User: The target is a GAF domain-containing protein from Cronobacter, possibly just one domain of it: MKFPGLPENEEERLQSLYMMDLLDTRDDERFERLTRLAKKLFQVPIALISLLDRDRQWLLACQGLNERETSRNVSFCGHAILQKGPFIVNDARQDERFYDNPLVTGEPYIRFYAGYP
The starting design is a 71-residue minibinder: SARERFAEAYELAREAGINTEQMSPLEILARLIVRKRYGPELHFVSAEDAPVSPETREEILRVLERVARAQ

In silico complex, binder last:
């Protein structure tokens, strides 16, 4: 499993994140409705909106998972923010970064991941 | 109809001030994502017990490409 590094703009990113004041919030229909729509439209088992904190990923809105946060090092999102534009993993079991990741080898057994940081 | 099955998409768009005339639910979702310039990251995930078809993967990619171009 490859741990994500830090982007060059990490401190600026964190300041912007903290200004939104959304960490540790939940059950906000503005975001829950969006994940619900995305899950229904694409017929995917999981659709979520997350915030990547310094050491954790907070699941601001989540359809298809019961978790509210994960560690940053385990998250796919931690890798996604290292690039611009869409981040796609077509088969996590064949990706050198993720094939032995606990979210791939165990619950929820992630296979396809698409995110937009 | 798509409007009936995805009524929530059109409701969200109306609340966001998006003109939905001649827009599909997929286009509406793309517009809603673009409105989150500094916001949370949206993720689409498949699992072993609920695989995502190649067609659905293409639709997801098209949405994300539209979002990227709008940035």
């Amino acid at each position: 499993m490859k741990f994500p590094g830090l982007p060059e703009n990490e401190e600026e990113r964190l300041q912007s994140l903290y200004m939104m004041d959304l960490l540790d919030t939940r059950d906000d229909e503005r975001f829950e409705r969006l994940t619900r729509l995305a899950k229904k439209l694409f017929q995917v088992p999981i659709a979520l909106i997350s915030l990547l904190d310094r050491d954790r990923q907070w699941l601001l809105a989540c359809q298809g998972l019961n978790e509210r946060e994960t560690s940053r090092n385990v998250s796919f999102c931690g890798h996604a923010i290292l690039q611009k534009g869409p981040f796609i993993v077509n088969d996590a079991r064949q990706d050198e970064r993720f094939y032995d990741n606990p979210l791939v080898t165990g619950e929820p057994y992630i296979r396809f991941y698409a995110g937009y940081p | 109809s798509a409007r009936e099955r995805f009524a929530e998409a059109y409701e969200l768009a109306r609340e966001a001030g998006i003109n939905t005339e001649q827009m599909s639910p997929l286009e509406i979702l793309a517009r809603l994502i673009v409105r989150k310039r500094y916001g949370p990251e949206l993720h689409f995930v498949s699992a072993e017990d609920a695989p995502v078809s190649p067609e659905t993967r293409e639709e997801i990619l098209r949405v994300l490409e539209r979002v990227a171009r709008a940035q």
Where does it sit?

Expert: The binder's strand pairs with target strand residues around Leu48 and Ala114. Its helices cover the target's hydrophobic Leu37, Leu41 and Phe42, and its first helix offers acidic side chains to target Arg33 and Arg36. Every structure and binding effect here is computed, not measured.

User: What does p.Phe44Asp/p.Glu59Tyr/p.Gln71Trp do to the binder?

Expert: Phe44 lies against target Ala38, Phe42 and Ala114, Glu59 against Phe42, and Gln71 against Tyr116. The mutant is a large predicted loss, with no reliable pose. Burying aspartate among hydrophobic residues may be costly.

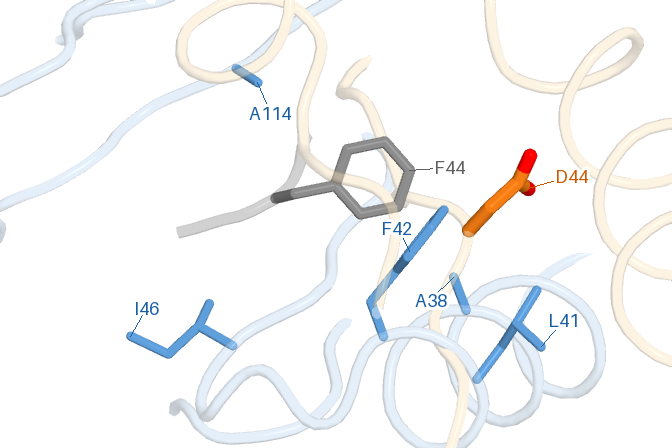
p.Phe44Asp overlaid on the parent's pose near target Ala38, Phe42 and Ala114, with the old side chain gray, the new orange and target residues blue. Here and below, any dashes link polar atoms that lie close in one sampled model; the text goes by what most predictions agree on, which may be fewer bonds.

User: And p.Pro25Ala/p.Arg57Lys/p.Ile60Gln?

Expert: Pro25 grazes target Leu41, Arg57 hydrogen-bonds to the Asn90 backbone, and Ile60 touches Phe42. These mutations are expected to hurt badly, leaving placement uncertain. Glutamine may be too polar beside Phe42.

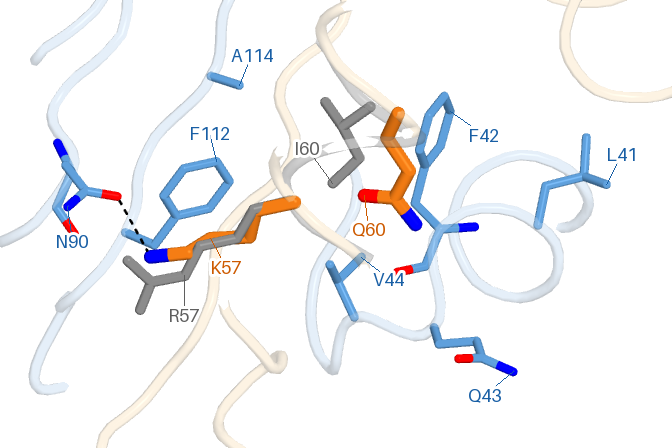
p.Ile60Gln and p.Arg57Lys near target Phe42, Asn90 and Phe112.

User: What about p.Phe6His/p.Val45Ser/p.Glu48Ala?

Expert: Phe6 contacts target Lys40 and Leu41, Val45 meets Ile46, Ile110 and Tyr113, and Glu48 salt-bridges Arg111. The mutant comes out behind in the prediction. Without a dependable pose, the cause stays open.

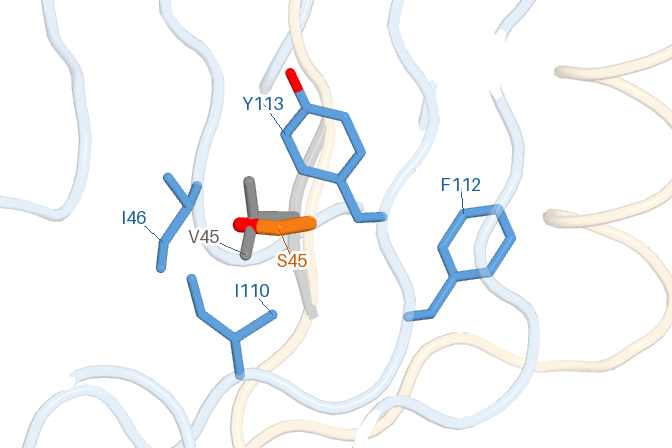
p.Val45Ser near target Ile46, Ile110 and Tyr113.

User: p.Glu11Trp/p.Leu12Gln/p.Pro40Met?

Expert: Glu11 and Leu12 both engage target Arg33, while Pro40 rests on Ile49, Leu51 and Leu60. The set is predicted to impair binding, and no clear pose emerges. Losing a salt bridge or proline's rigidity could matter.

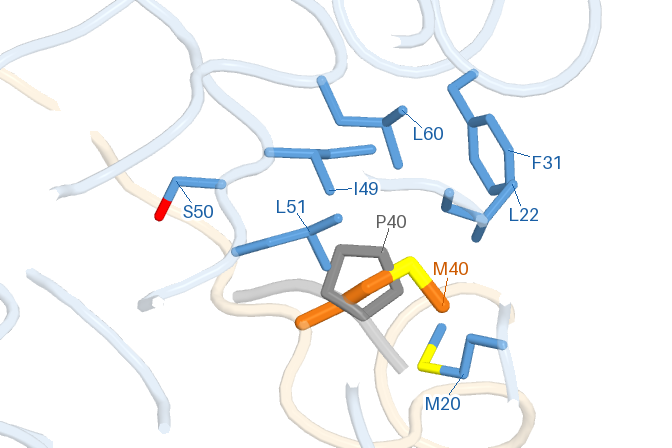
p.Pro40Met near target Ile49, Leu51 and Leu60.

User: How does p.Glu15Tyr/p.Ala50Leu/p.Arg57Val fare?

Expert: Glu15 salt-bridges target Arg33, Ala50 touches Pro45, and Arg57 reaches Asn90 and Phe112. The predicted loss is large and the pose unresolved. Valine probably cannot match arginine's reach, though any of the three could be responsible.

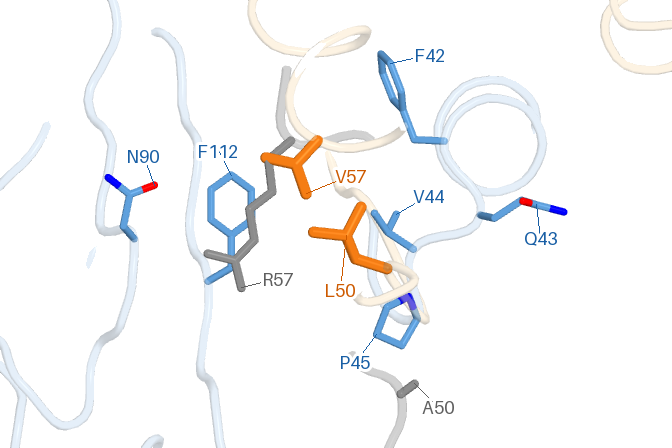
p.Arg57Val and p.Ala50Leu overlaid on the parent's pose near target Pro45, Asn90 and Phe112.

User: p.Glu8Ala/p.Glu11Thr/p.Glu48Asn?

Expert: These glutamates pair with target arginines: Glu8 with Arg33 and Arg36, Glu11 with Arg33, Glu48 with Arg111. Replacing them is predicted to diminish binding, with no trustworthy pose, perhaps because so much complementary charge disappears together.

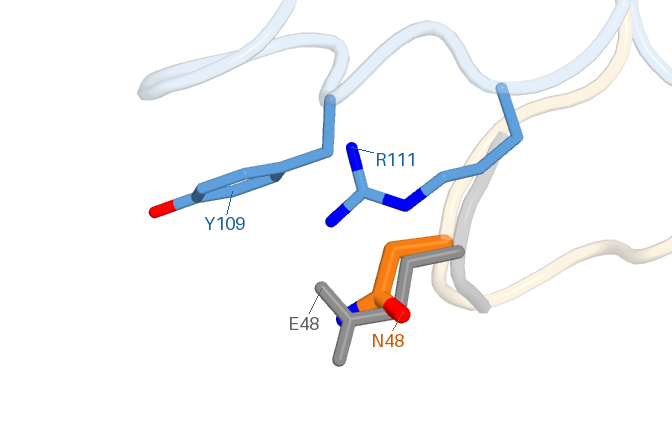
p.Glu48Asn near target Tyr109 and Arg111.

User: p.Leu12Gln/p.His43Asp/p.Ser46Gln?

Expert: Leu12 touches target Arg33, His43 hydrogen-bonds to Ser50 and Tyr113, and Ser46 bonds to the Arg111 and Phe112 backbone. This mutant comes out far behind in the prediction and cannot be placed reliably. Strand pairing may be disrupted.

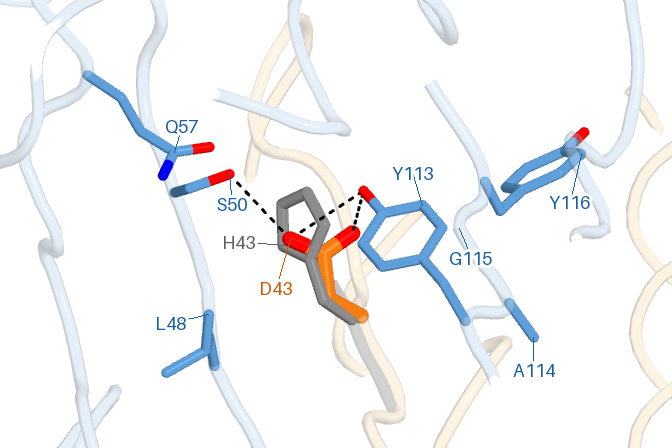
p.His43Asp near target Leu48, Ser50 and Tyr113.

User: p.Val45Ser/p.Ser46Val/p.Glu59Met?

Expert: Val45 pairs with target Ile46, Ser46 with Arg111 and Phe112, and Glu59 touches Phe42. This is a predicted gain and becomes the parent. The binder strand slides two residues along: Ser45 pairs with target Leu48 and hydrogen-bonds to Tyr113, while Val46 pairs with Ala114 and nestles against Phe42, Val44 and Ala47. Met59 stays on Phe42. The new register plausibly matches polar and hydrophobic partners better. Ser45 also appeared in a predicted loss, so context seems to matter.

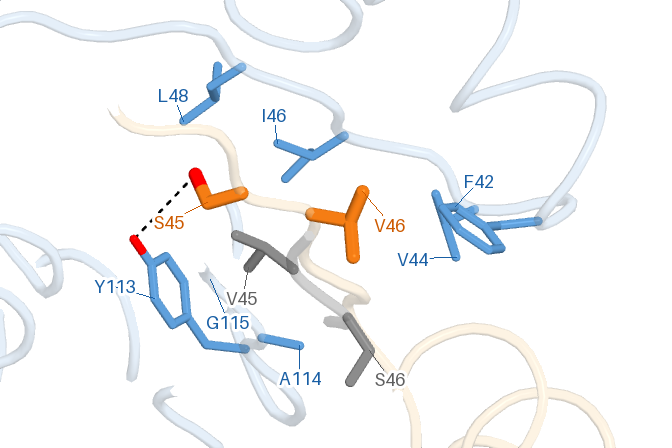
p.Val45Ser and p.Ser46Val, with the old binder overlaid on the new pose, near target Phe42, Leu48, Tyr113 and Ala114.

User: What of p.Leu26Tyr/p.Ala47Tyr/p.Ile60Leu?

Expert: Leu26 touches target Leu41 and Phe42, Ala47 faces Ile46, Ile110 and Tyr113, and Ile60 meets Phe42 and Phe112. The combination is expected to hurt. Tyr26 adds a hydrogen bond to the target Leu41 backbone, Tyr47 reaches Leu48 and Phe76, and Leu60 keeps the same partners. The binder's first helix loses some contacts, perhaps displaced by the added bulk.

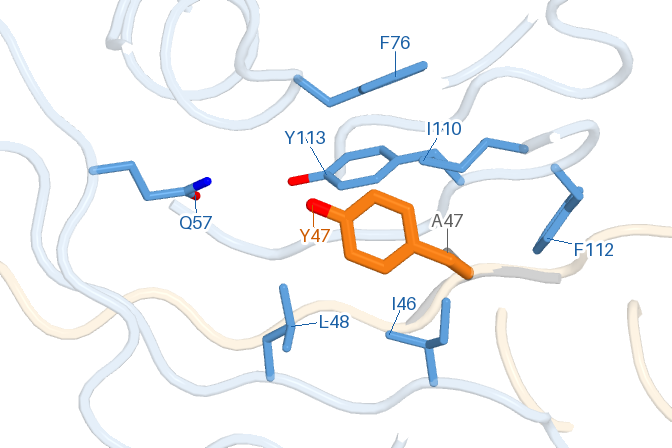
p.Ala47Tyr near target Ile46, Leu48, Phe76 and Tyr113.

User: And p.Ala47Val alone?

Expert: Ala47 sits by target Ile46, Ile110 and Tyr113. Predicted binding is about unchanged, so the parent stays. Valine meets the same residues, suggesting room for modest growth without reward.

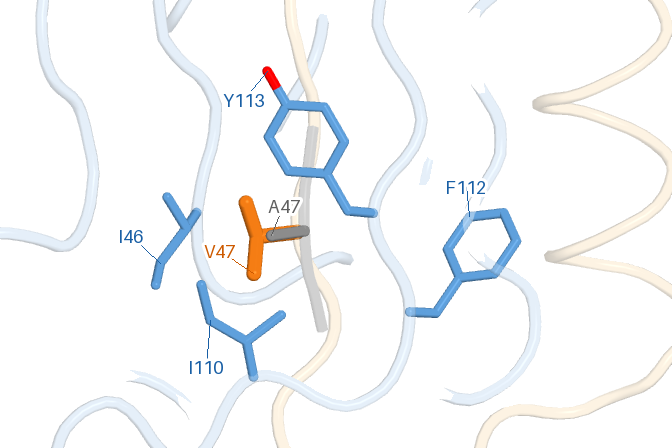
p.Ala47Val near target Ile46, Ile110 and Tyr113.

User: p.Glu48Ala by itself?

Expert: In this register, Glu48 touches target Pro45 and Phe112 and has no salt bridge. The mutation is predicted to improve binding and is carried forward. Alanine retains the Pro45 contact and backbone bonds to Arg111 and Phe112, probably sparing an unpaired charge a cramped, nonpolar spot. Earlier mutants at this position started from the other register.

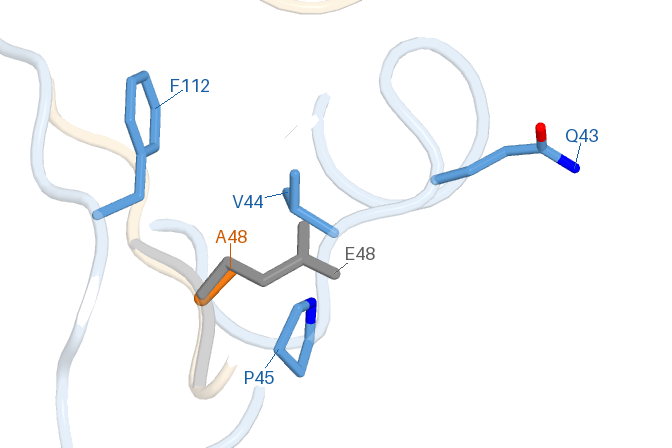
p.Glu48Ala near target Pro45 and Phe112.

User: p.His43Asn?

Expert: His43 now pairs with target Ser50 and contacts Cys77, Ile81 and Pro117. The prediction stays level, and the mutation is not kept. Asparagine adds a hydrogen bond to the Ser50 backbone but loses Ile81, apparently an even trade.

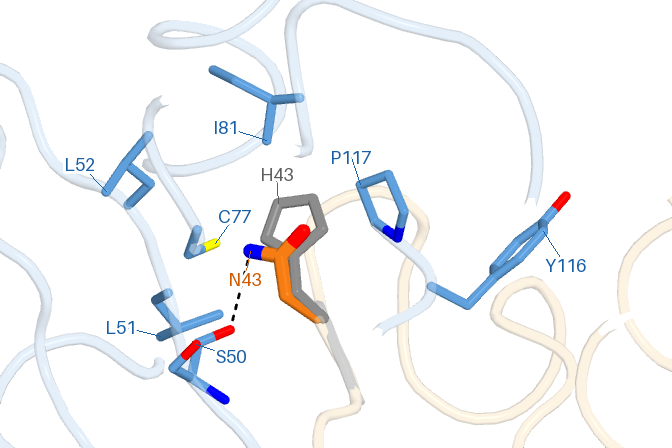
p.His43Asn near target Ser50, Cys77, Ile81 and Pro117.

User: p.Glu8Asn?

Expert: Glu8 salt-bridges target Arg33 and Arg36. No real change is predicted, and the parent stands. Asparagine only brushes Arg33, so these bridges seem individually dispensable.

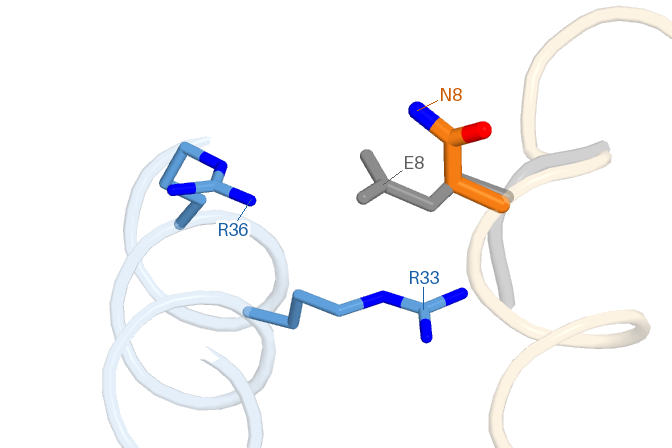
p.Glu8Asn near target Arg33 and Arg36.

User: p.Glu41Asp/p.Ala47Ser/p.Arg57Gln?

Expert: Glu41 lies along target Ser16, Leu17 and Met20, Ala47 faces Ile46, Ile110 and Tyr113, and Arg57 hydrogen-bonds to Asn90. The mutant is predicted to be neutral and is set aside. Asp41 and Ser47 make less contact, while Gln57 preserves the Asn90 bond. These positions appear tolerant.

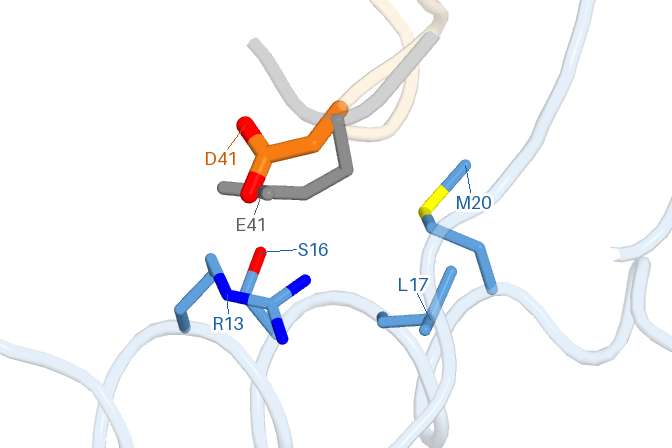
p.Glu41Asp near target Arg13, Ser16, Leu17 and Met20.

User: How about p.Leu26Phe/p.Leu42Gln/p.Leu61Arg?

Expert: Leu26 touches target Phe42, Leu42 sits among Met20, Phe31, Ile49, Leu51 and Leu60, and Leu61 meets Pro86 and Ile88. Together they are predicted to boost binding greatly, giving a new parent. Phe26 spans target Leu41 and Phe42, Gln42 retains Phe31, Ile49 and Leu51, and Arg61 retains Ile88. Better aromatic coverage may contribute, but the contacts don't explain so large a change or single out one mutation.

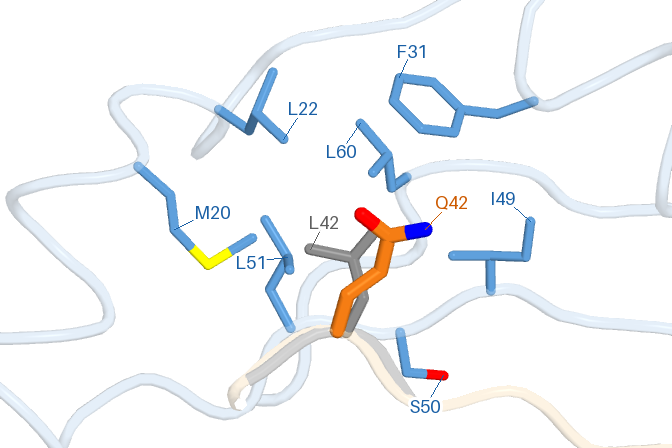
p.Leu42Gln near target Phe31, Ile49 and Leu51.

User: p.Arg37Met/p.Val46Tyr/p.Ala48Leu?

Expert: Arg37 touches target Tyr116, Val46 meets Phe42, Val44 and Ala47, and Ala48 rests on Pro45. A large loss is predicted. Met37 makes no stable contact, Tyr46 extends to target Ala114, and Leu48 to Val44 and Phe112. The larger side chains may crowd the paired strands.

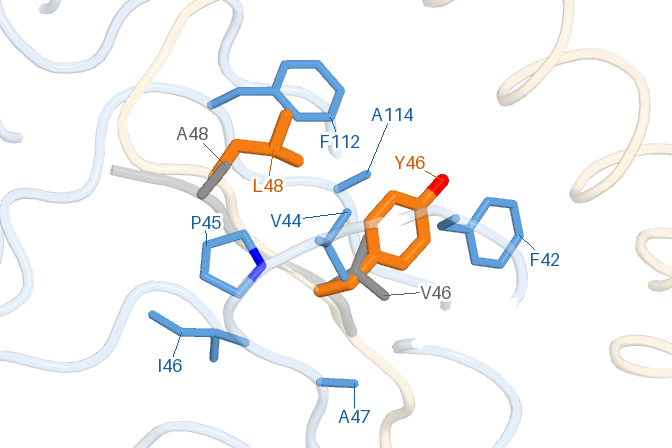
p.Val46Tyr and p.Ala48Leu near target Phe42, Val44, Pro45 and Phe112.

User: p.Lys36Glu?

Expert: Lys36 touches target Leu34. The charge reversal makes little predicted difference and is not adopted. Glu36 salt-bridges target Arg33 as binder Glu15 lets go, which may merely swap partners.

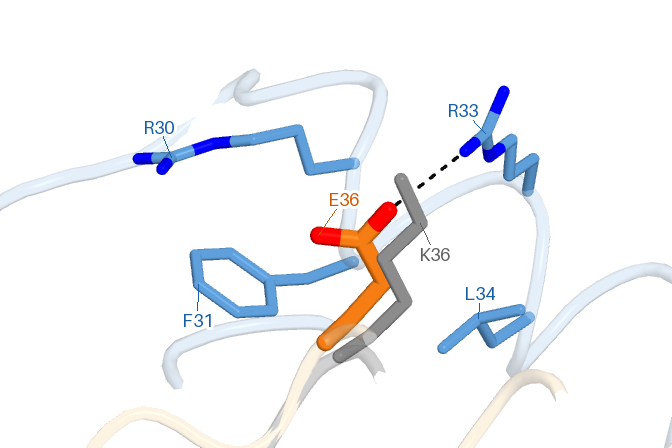
p.Lys36Glu near target Arg30, Arg33 and Leu34.

User: p.Leu12Asp/p.His43Asn/p.Ala70Leu?

Expert: Leu12 leans on target Arg33, His43 pairs with Ser50, and Ala70 has no stable contact. The mutant comes out ahead in the prediction and becomes the parent. Asp12 salt-bridges Arg33, Asn43 again adds its Ser50 hydrogen bond, and Leu70 stays off the target. Since Asn43 alone was neutral in an earlier parent, Asp12 is a plausible but unproven contributor.

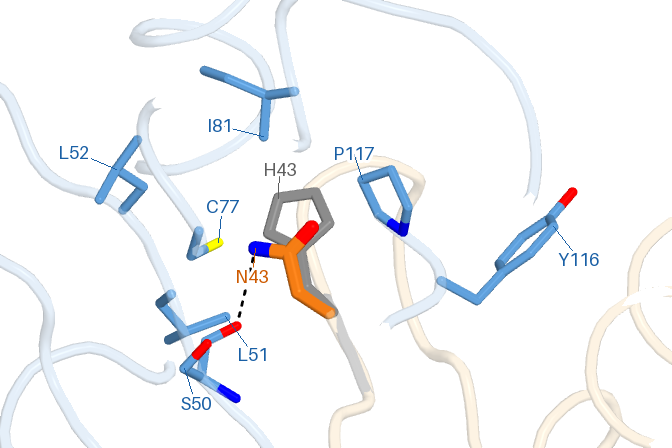
p.His43Asn near target Ser50, Cys77 and Pro117.

User: p.Leu32Tyr/p.Glu41Leu/p.Ala48Val?

Expert: Leu32 skims target Leu34 and Leu37, Glu41 now salt-bridges Arg13, and Ala48 touches Pro45. These mutations are expected to hurt severely. Tyr32 settles against target Arg33, Leu34 and Leu37, Leu41 of the binder forfeits the salt bridge, and Val48 presses on target Val44 and Phe112. Lost charge pairing and crowding are both possible causes.

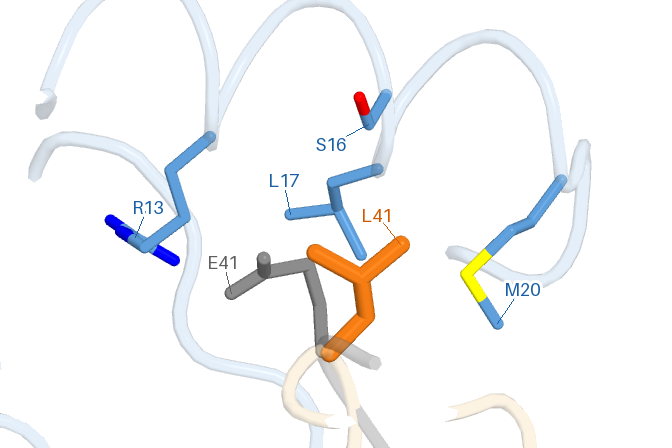
p.Glu41Leu near target Arg13, Ser16 and Met20.

User: Which design is best overall?

Expert: The current parent, which has a confidently modelled interface and comes out far ahead of the start in the prediction. It carries p.Leu12Asp/p.Leu26Phe/p.Leu42Gln/p.His43Asn/p.Val45Ser/p.Ser46Val/p.Glu48Ala/p.Glu59Met/p.Leu61Arg/p.Ala70Leu.
Its sequence is: SARERFAEAYEDAREAGINTEQMSPFEILARLIVRKRYGPEQNFSVAADAPVSPETREMIRRVLERVARLQ

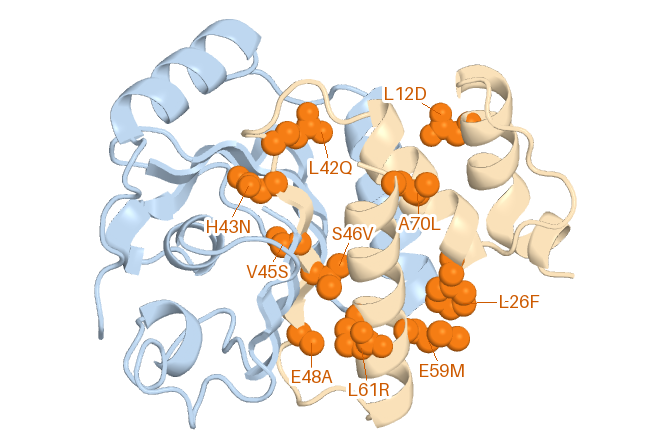
The whole final complex, with the target pale blue, the binder pale orange and side chains differing from the start as orange spheres.

User: So what does this target want?

Expert: The predictions favor a binder strand paired through residues 43 to 48, with polar Ser45 toward target Tyr113, compact hydrophobic Val46 toward Phe42, and small side chains at 47 and 48. Alanine at 48 is the only predicted gain traced to a single mutation.

Around the strand, they favor hydrophobic cover for target Leu37, Leu41 and Phe42 from binder Phe6, Phe26, Leu29 and Ile60. Acidic residues at binder 12, 15 and 41 suit target Arg33 and Arg13, although individual salt bridges can be expendable.

They disfavor bulk at binder 46 to 48, polar replacements for Phe44 or Ile60, and removing several acidic residues at once. Those cautions come from combined mutations, and the last two from the starting pose, so they remain inferences.